Mutating an antibody Fv against a bacterial BolA family regulator

This site poses a mixed chemical problem. Its helices present greasy and aromatic side chains among polar ones, while the neighboring strands and loops offer histidines, aspartates and backbone groups that need hydrogen-bond partners. An antibody has to cover the nonpolar surface without leaving those polar groups stranded.

The target, a BolA family transcriptional regulator: MTTADIIIAKIKEQLPSAQIRATDLTGGGDHWQLVVRAAEFKGKGLIEQHQMIYRALGDMMRQEIHALSLDTKEA

The starting heavy and light variable domains: VH: QVQLVESGGGLVQPGRSLRLSCAASGFIFIIHYMHWVRQVPGKGLEWVSGIQPFPGNTVYADFVKGRFTIARDNAKNSLFLQMNSLRAEDTALYYCAKESYSTSSGGLYMDVWGQGTTVTVSS VL: AIQMTQSPSSLSASVGDRVTITCRTSQTARRNLNWYQQKPGKAPKLLIYDASRLQSGVPSRFSGSGYGTDFTLTISSLQPEDFATYFCQQRYKGLIAFGQGTKVEIK

Backbone model:
Amino acid sequence: MTTADIIIAKIKEQLPSAQIRATDLTGGGDHWQLVVRAAEFKGKGLIEQHQMIYRALGDMMRQEIHALSLDTKEA
Amino acid sequence: QVQLVESGGGLVQPGRSLRLSCAASGFIFIIHYMHWVRQVPGKGLEWVSGIQPFPGNTVYADFVKGRFTIARDNAKNSLFLQMNSLRAEDTALYYCAKESYSTSSGGLYMDVWGQGTTVTVSS
Amino acid sequence: AIQMTQSPSSLSASVGDRVTITCRTSQTARRNLNWYQQKPGKAPKLLIYDASRLQSGVPSRFSGSGYGTDFTLTISSLQPEDFATYFCQQRYKGLIAFGQGTKVEIK
């Protein structure tokens, strides 16, 4: 199970409708671009959308992931 | 325009404390990784500390050794560096720096810097 | 701790010269290495990110290369405005550090 698979699973656990593209921007597994389209973003601004992703990833933000580039939008 | 303004520098005795502040404007502060970088006059740059956008996980250079604490107040668009147990070698110009952010590229670099605030640790 | 060593520490060159500055890291940065220019009394300015990518607005005479632990910044034809100090910087897997700098003087 790749790091990308784990990232996608963690986001879908909190945002079941999410369509996610995860790209390893460095090749070393430390900086991820996440394109996320989700119905759960309805009525939520950019800041809250990003916070929802950070919360979903949880401990990964303290361990494997050292930076995120987020592109979030309501689906 | 994007702007960072540091404050709180000054002359302090060894062993004392100082708190630096950085006021940010012109960008969405909460989504950006933020850093403190210092420079001894006439010498090189030295990364001090960084803090994630949310939930604010922190990283520190080894020389900090638990003496400094980076913090952010996202409601006030402010970054802080609490510096305790100051030593003569902490004397430097302290920069606040904003890390780049792009939804489409992977580059992570410090794209906006403040003017810096000077800390002098001397008896 | 990451040790980053630039070579040379200083150099003098004439307008039009090709200038090469190297940066060596004690641990791999893969391609996560940036180059900054700093002029006296000013904050650093990004030139190159991800080892070889030119920042918008930076003249094409600047270029970068390298991967892993050995990196190079090249100025193909030195101009008077290139008098400055140049720093490499790594940001990879929580390891963030600057090189000690290379001062470029124009004769």

All structures and binding effects here are computed, and none has been measured. Numbering runs sequentially along each chain rather than following an antibody scheme. Each mutant is built on and compared with the baseline, meaning the best design so far.

1. Heavy S102D and light K93D add acids to both CDR3 loops. Heavy S102 hydrogen-bonds through its backbone to target S69, while light K93 bonds to target G28 and D30 and rests against D30 and H66. The pair is predicted to impair binding severely. No reliable pose emerges. Repulsion between light D93 and target D30 is plausible, but either mutation could be responsible.

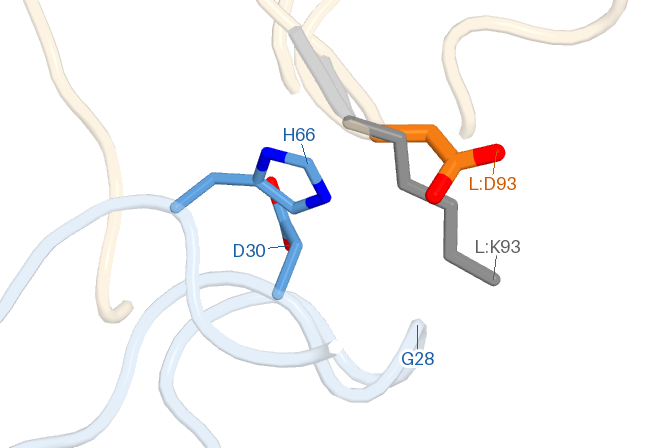
Light K93D laid onto the earlier design's pose near target G28, D30 and H66, with the old side chain gray, the new one orange and target residues blue. Dashes in these pictures mark polar contacts in a single prediction; the text follows the consensus of the predictions, so the two can differ.

2. Heavy P53M replaces a CDR-H2 proline that lies against target Y54. This mutant comes out far behind in the prediction. The model cannot place the complex with confidence. Proline's compact ring may both shape the loop and fit against the tyrosine in a way that a long, flexible methionine cannot.

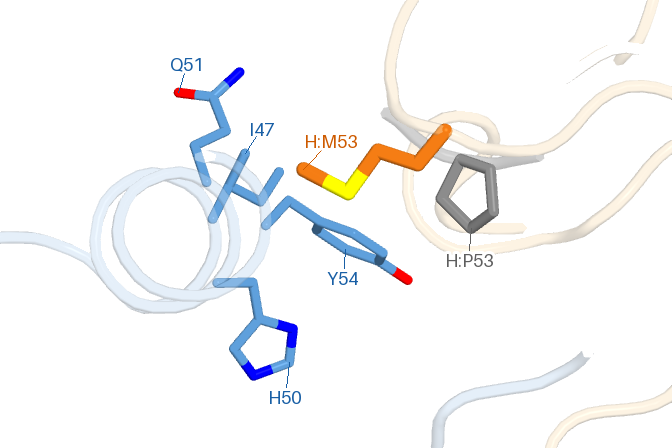
Heavy P53M with target I47, H50, Q51 and Y54.

3. Heavy G107Y puts an aromatic ring on a CDR-H3 glycine that has no consistent target contact. Predicted binding is improved, and this becomes the baseline. The tyrosine packs against target L25, and heavy Y33 gains hydrogen bonds to target Y54 and the L68 backbone, although light R30 and R91 lose some contacts. Covering the nonpolar loop leucine is the likely benefit.

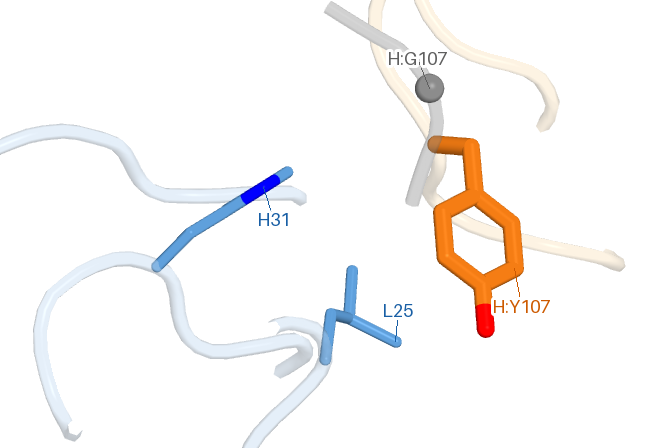
Heavy G107Y with target L25 and H31.

4. Heavy H32S shrinks a CDR-H1 histidine that makes no lasting contact with the target. The mutation is predicted to improve binding greatly and is carried forward. Serine makes no lasting contact either, and heavy F54 loses its packing on target I47, so the contacts do not explain the gain. Perhaps the smaller residue lets the loop settle more comfortably.

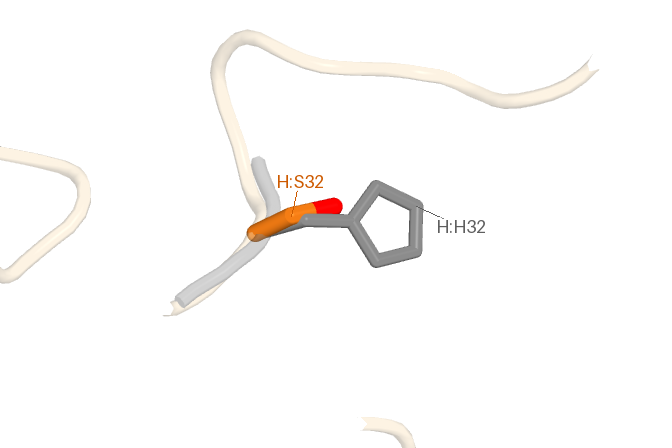
Heavy H32S, with no target residue close enough to be drawn.

5. Heavy I28L and I31P alter the nonpolar face of CDR-H1. Both isoleucines sit against target I47, and heavy I31 also reaches target H50. Predicted binding is reduced, so the baseline stands. Heavy L28 only grazes target L46 and I47, and heavy P31 keeps I47 but loses H50. Thinner coverage of the helix probably costs something, though the two effects cannot be separated.

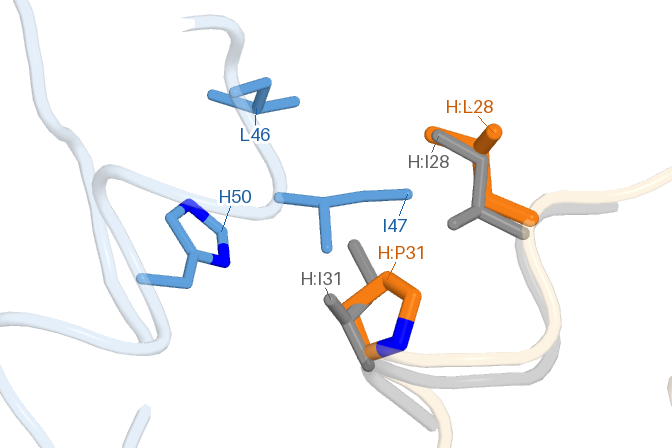
Heavy I31P and I28L with target L46, I47 and H50.

6. Heavy G106E changes a CDR-H3 glycine whose backbone hydrogen-bonds to target H31 and S69. The prediction puts this mutant far behind. Glutamate packs on target Q33 and keeps the S69 bond, but the H31 bond goes, and heavy T103 loses its hold on target Q33 and D71. Glycine may permit a close approach to the strands that a side chain disturbs.

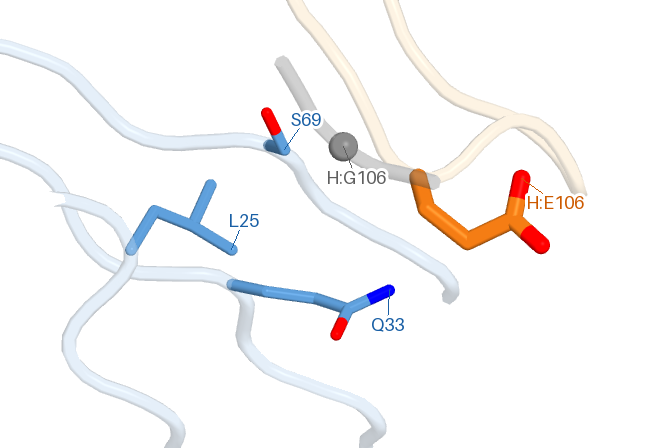
Heavy G106E with target L25, Q33 and S69.

7. Heavy I31L and L108M exchange one hydrophobic residue for another in CDR-H1 and CDR-H3. Heavy I31 touches target I47 and H50, and heavy L108 touches target H31. Together they come out ahead in the prediction and form the new baseline. Heavy L31 adds target L46, heavy M108 adds target A67, and heavy Y107 gains a hydrogen bond to the target L25 backbone. Fuller packing is a reasonable explanation, but this mutant alone cannot assign the credit.

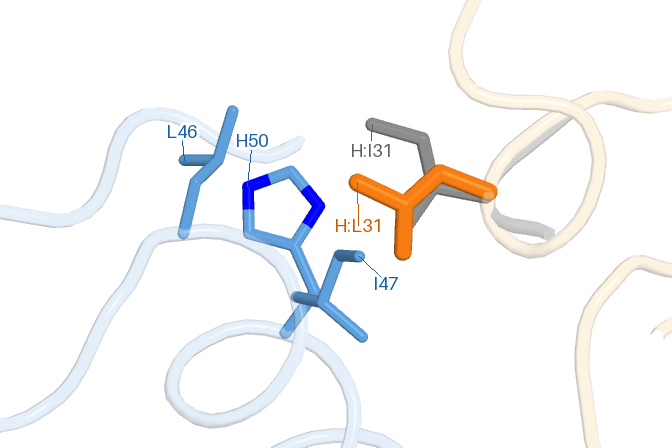
Heavy I31L with target L46, I47 and H50.

8. Light K93S removes a positive charge from CDR-L3, where the lysine lies along target D30 and bonds to it through the backbone. Predicted binding is essentially unchanged, and the baseline keeps lysine. Serine gives up the packing but preserves the hydrogen bond, suggesting that the main chain matters more here than the charge.

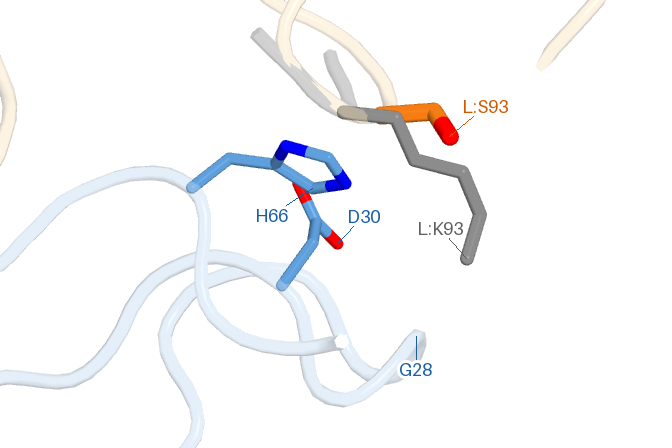
Light K93S with target G28, D30 and H66.

9. Heavy G106T is combined with light G94W. The heavy glycine bonds to target H31 and S69, while the light one only brushes target D30 and H66. Predicted binding is sharply reduced. Threonine packs on target L25 and tryptophan on target H66, but the backbone bonds at heavy 106 disappear, as do the contacts of heavy T103 with target Q33 and D71. The resemblance to mutant 6 points toward the threonine without clearing the tryptophan.

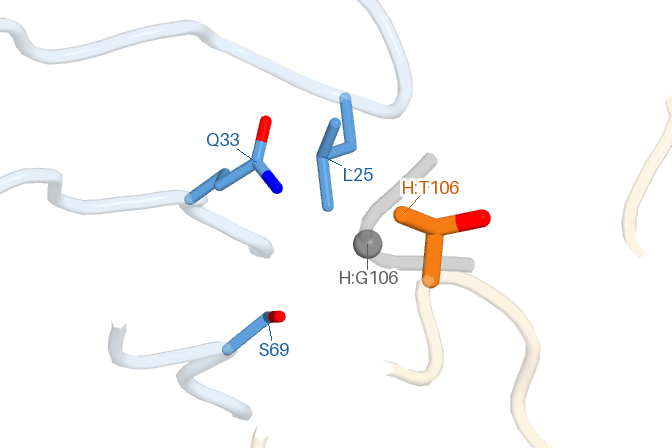
Heavy G106T with target L25, Q33 and S69.

10. Heavy S105V and G106D change adjacent CDR-H3 residues. The serine skims target L25 and Q33, and the glycine supplies its backbone bonds to target H31 and S69. The combination is predicted to impair binding heavily. There is no trustworthy pose to inspect, so a distorted loop is only a guess.

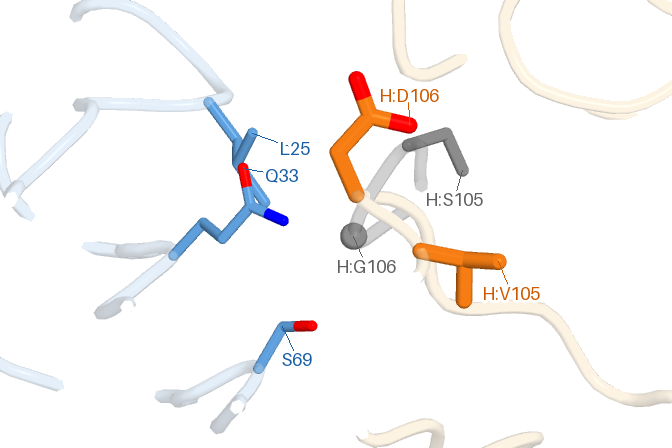
Heavy G106D and S105V with target L25, Q33 and S69.

11. Heavy G106D now appears alone, replacing the same partner of target H31 and S69. It too falls far behind in the prediction. Again the model finds no dependable pose. Aspartate is therefore enough to cause a large predicted loss, which leaves the effect of heavy S105V unknown.

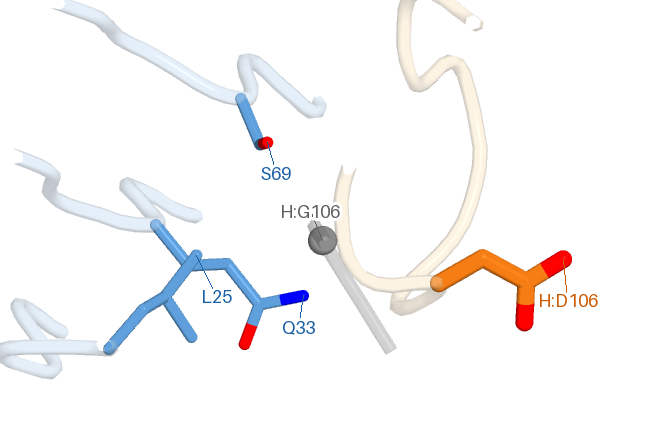
Heavy G106D with target L25, Q33 and S69.

12. Heavy P55L swaps a CDR-H2 proline that has only a glancing contact with target R62. Predicted binding stays about level, and the mutation is not kept. Leucine finds no stable partner. Unlike heavy P53, this proline seems peripheral enough to be replaced.

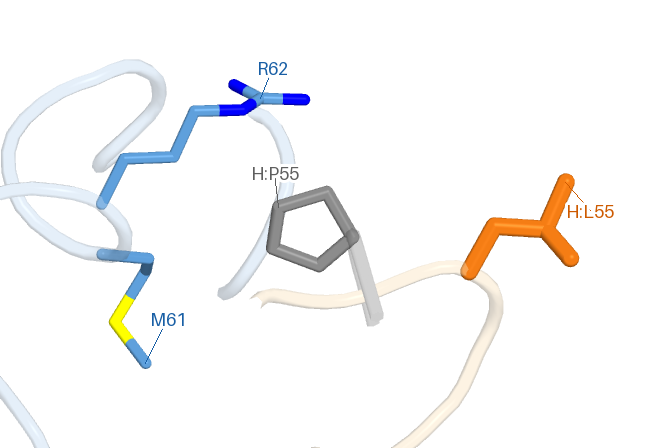
Heavy P55L with target M61 and R62.

13. Light R91S shortens a CDR-L3 arginine that, in this baseline, only lightly touches target H31, H66 and A67. A large drop in binding is predicted. Serine just grazes target T26, and heavy Y33 and P53 both lose contact with target Y54. Since those losses fall on the other chain, the arginine may help hold the heavy loops in position.

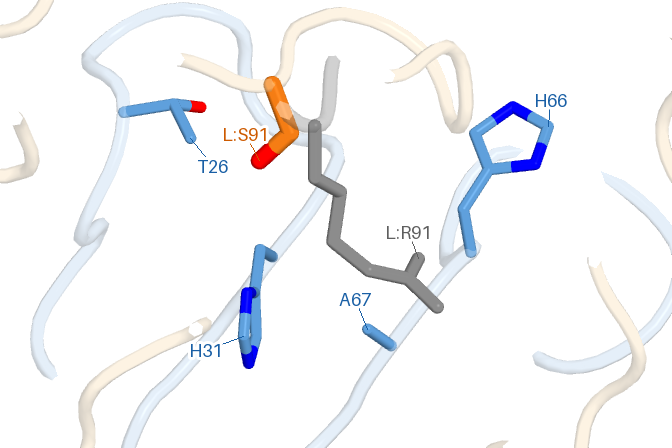
Light R91S with target T26, H31, H66 and A67.

14. Heavy G106A adds just a methyl group to the glycine bonded to target H31 and S69. Predicted binding is greatly reduced. Alanine makes only faint contacts and loses those bonds, while heavy Y101 stops packing on target S69 and L70. With a small neutral residue faring poorly too, tight space or a glycine-specific backbone shape explains this position better than charge does.

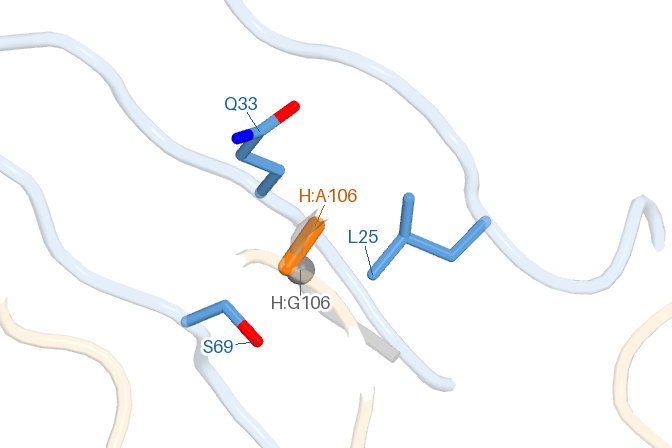
Heavy G106A with target L25, Q33 and S69.

15. Heavy S104Q lengthens a CDR-H3 serine in slight contact with target Q33. The prediction shows no real change, so serine stays. Glutamine makes the same marginal contact, and its extra length probably points away from the interface.

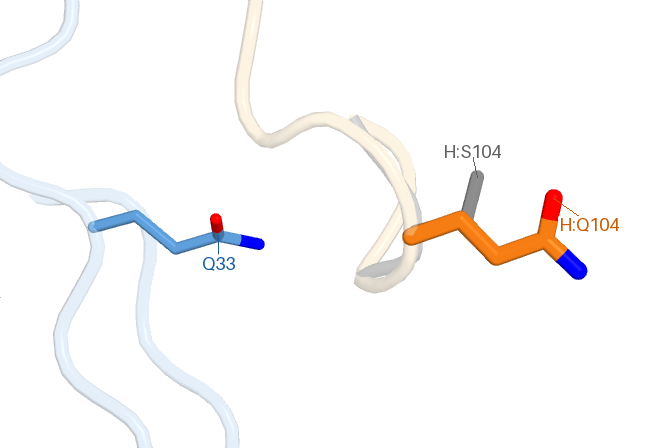
Heavy S104Q with target Q33.

16. Heavy I30V trims a residue packed against target I47, and heavy S105N enlarges one that skims target L25 and Q33. This mutant lands far behind in the prediction. Both new residues keep their predecessors' contacts, but heavy Y101 loses its packing and hydrogen bond with target L70, and heavy Q52 loses its bond to the target H66 backbone. A shift in CDR-H3 could be involved, though neither mutation is tested alone.

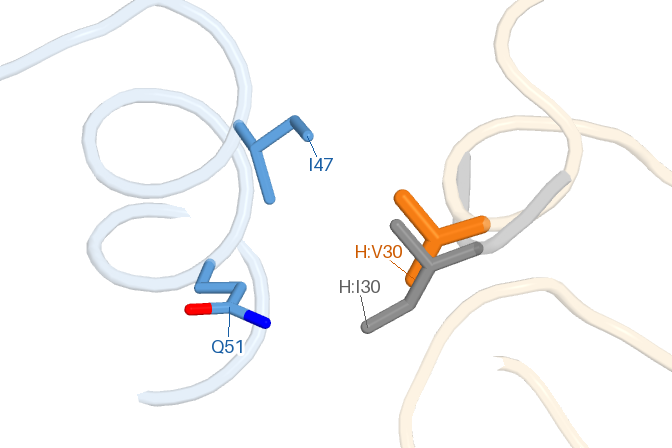
Heavy I30V with target I47 and Q51.

17. Heavy L31I restores the original residue where leucine touches target L46, I47 and H50. Predicted binding is about the same, and the baseline retains leucine. Isoleucine reaches the same residues. The two look interchangeable here, which suggests that heavy L108M supplies most of the gain in mutant 7.

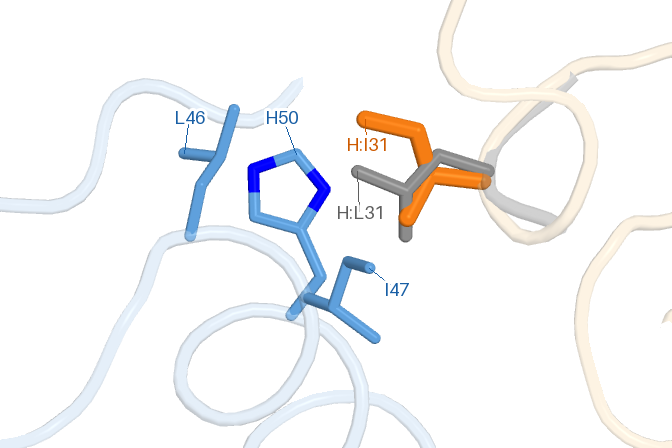
Heavy L31I with target L46, I47 and H50.

The best design overall is mutant 7, carrying heavy I31L, H32S, G107Y and L108M with the light chain unaltered. Its predicted binding is far better than that of the starting antibody, and its interface is modelled with confidence.

The final sequences: VH: QVQLVESGGGLVQPGRSLRLSCAASGFIFILSYMHWVRQVPGKGLEWVSGIQPFPGNTVYADFVKGRFTIARDNAKNSLFLQMNSLRAEDTALYYCAKESYSTSSGYMYMDVWGQGTTVTVSS VL: AIQMTQSPSSLSASVGDRVTITCRTSQTARRNLNWYQQKPGKAPKLLIYDASRLQSGVPSRFSGSGYGTDFTLTISSLQPEDFATYFCQQRYKGLIAFGQGTKVEIK

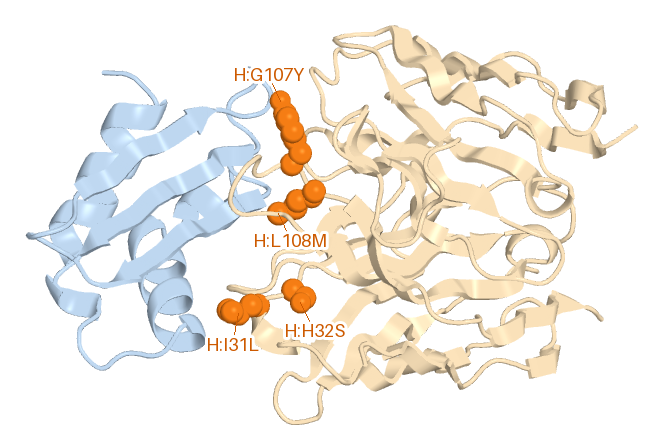
The final complex, with the target pale blue, the antibody pale orange and the side chains that differ from the start as orange spheres.

For this target, the predictions favor aliphatic side chains at heavy 28, 30 and 31 over target L46, I47 and H50, with heavy Y33, P53 and F54 gathered around target Y54. In CDR-H3 they favor tyrosine at 107 against target L25, and probably methionine at 108 against target H31 and A67. Serine is preferred to histidine at heavy 32, although it has no direct partner.

Along the strands, the modelled interface relies on heavy Y101 at target S69 and L70, heavy T103 at target Q33 and D71, and above all a glycine at heavy 106 whose backbone reaches target H31 and S69. Light R30, Y92 and K93 line the target loop around T26 and D30.

Heavy 55, heavy 104 and light 93 each tolerate a substitution with no predicted gain. The predictions argue against adding a side chain at heavy 106, putting methionine at heavy 53, shortening light R91 to serine, or placing acids at heavy 102 and light 93 together.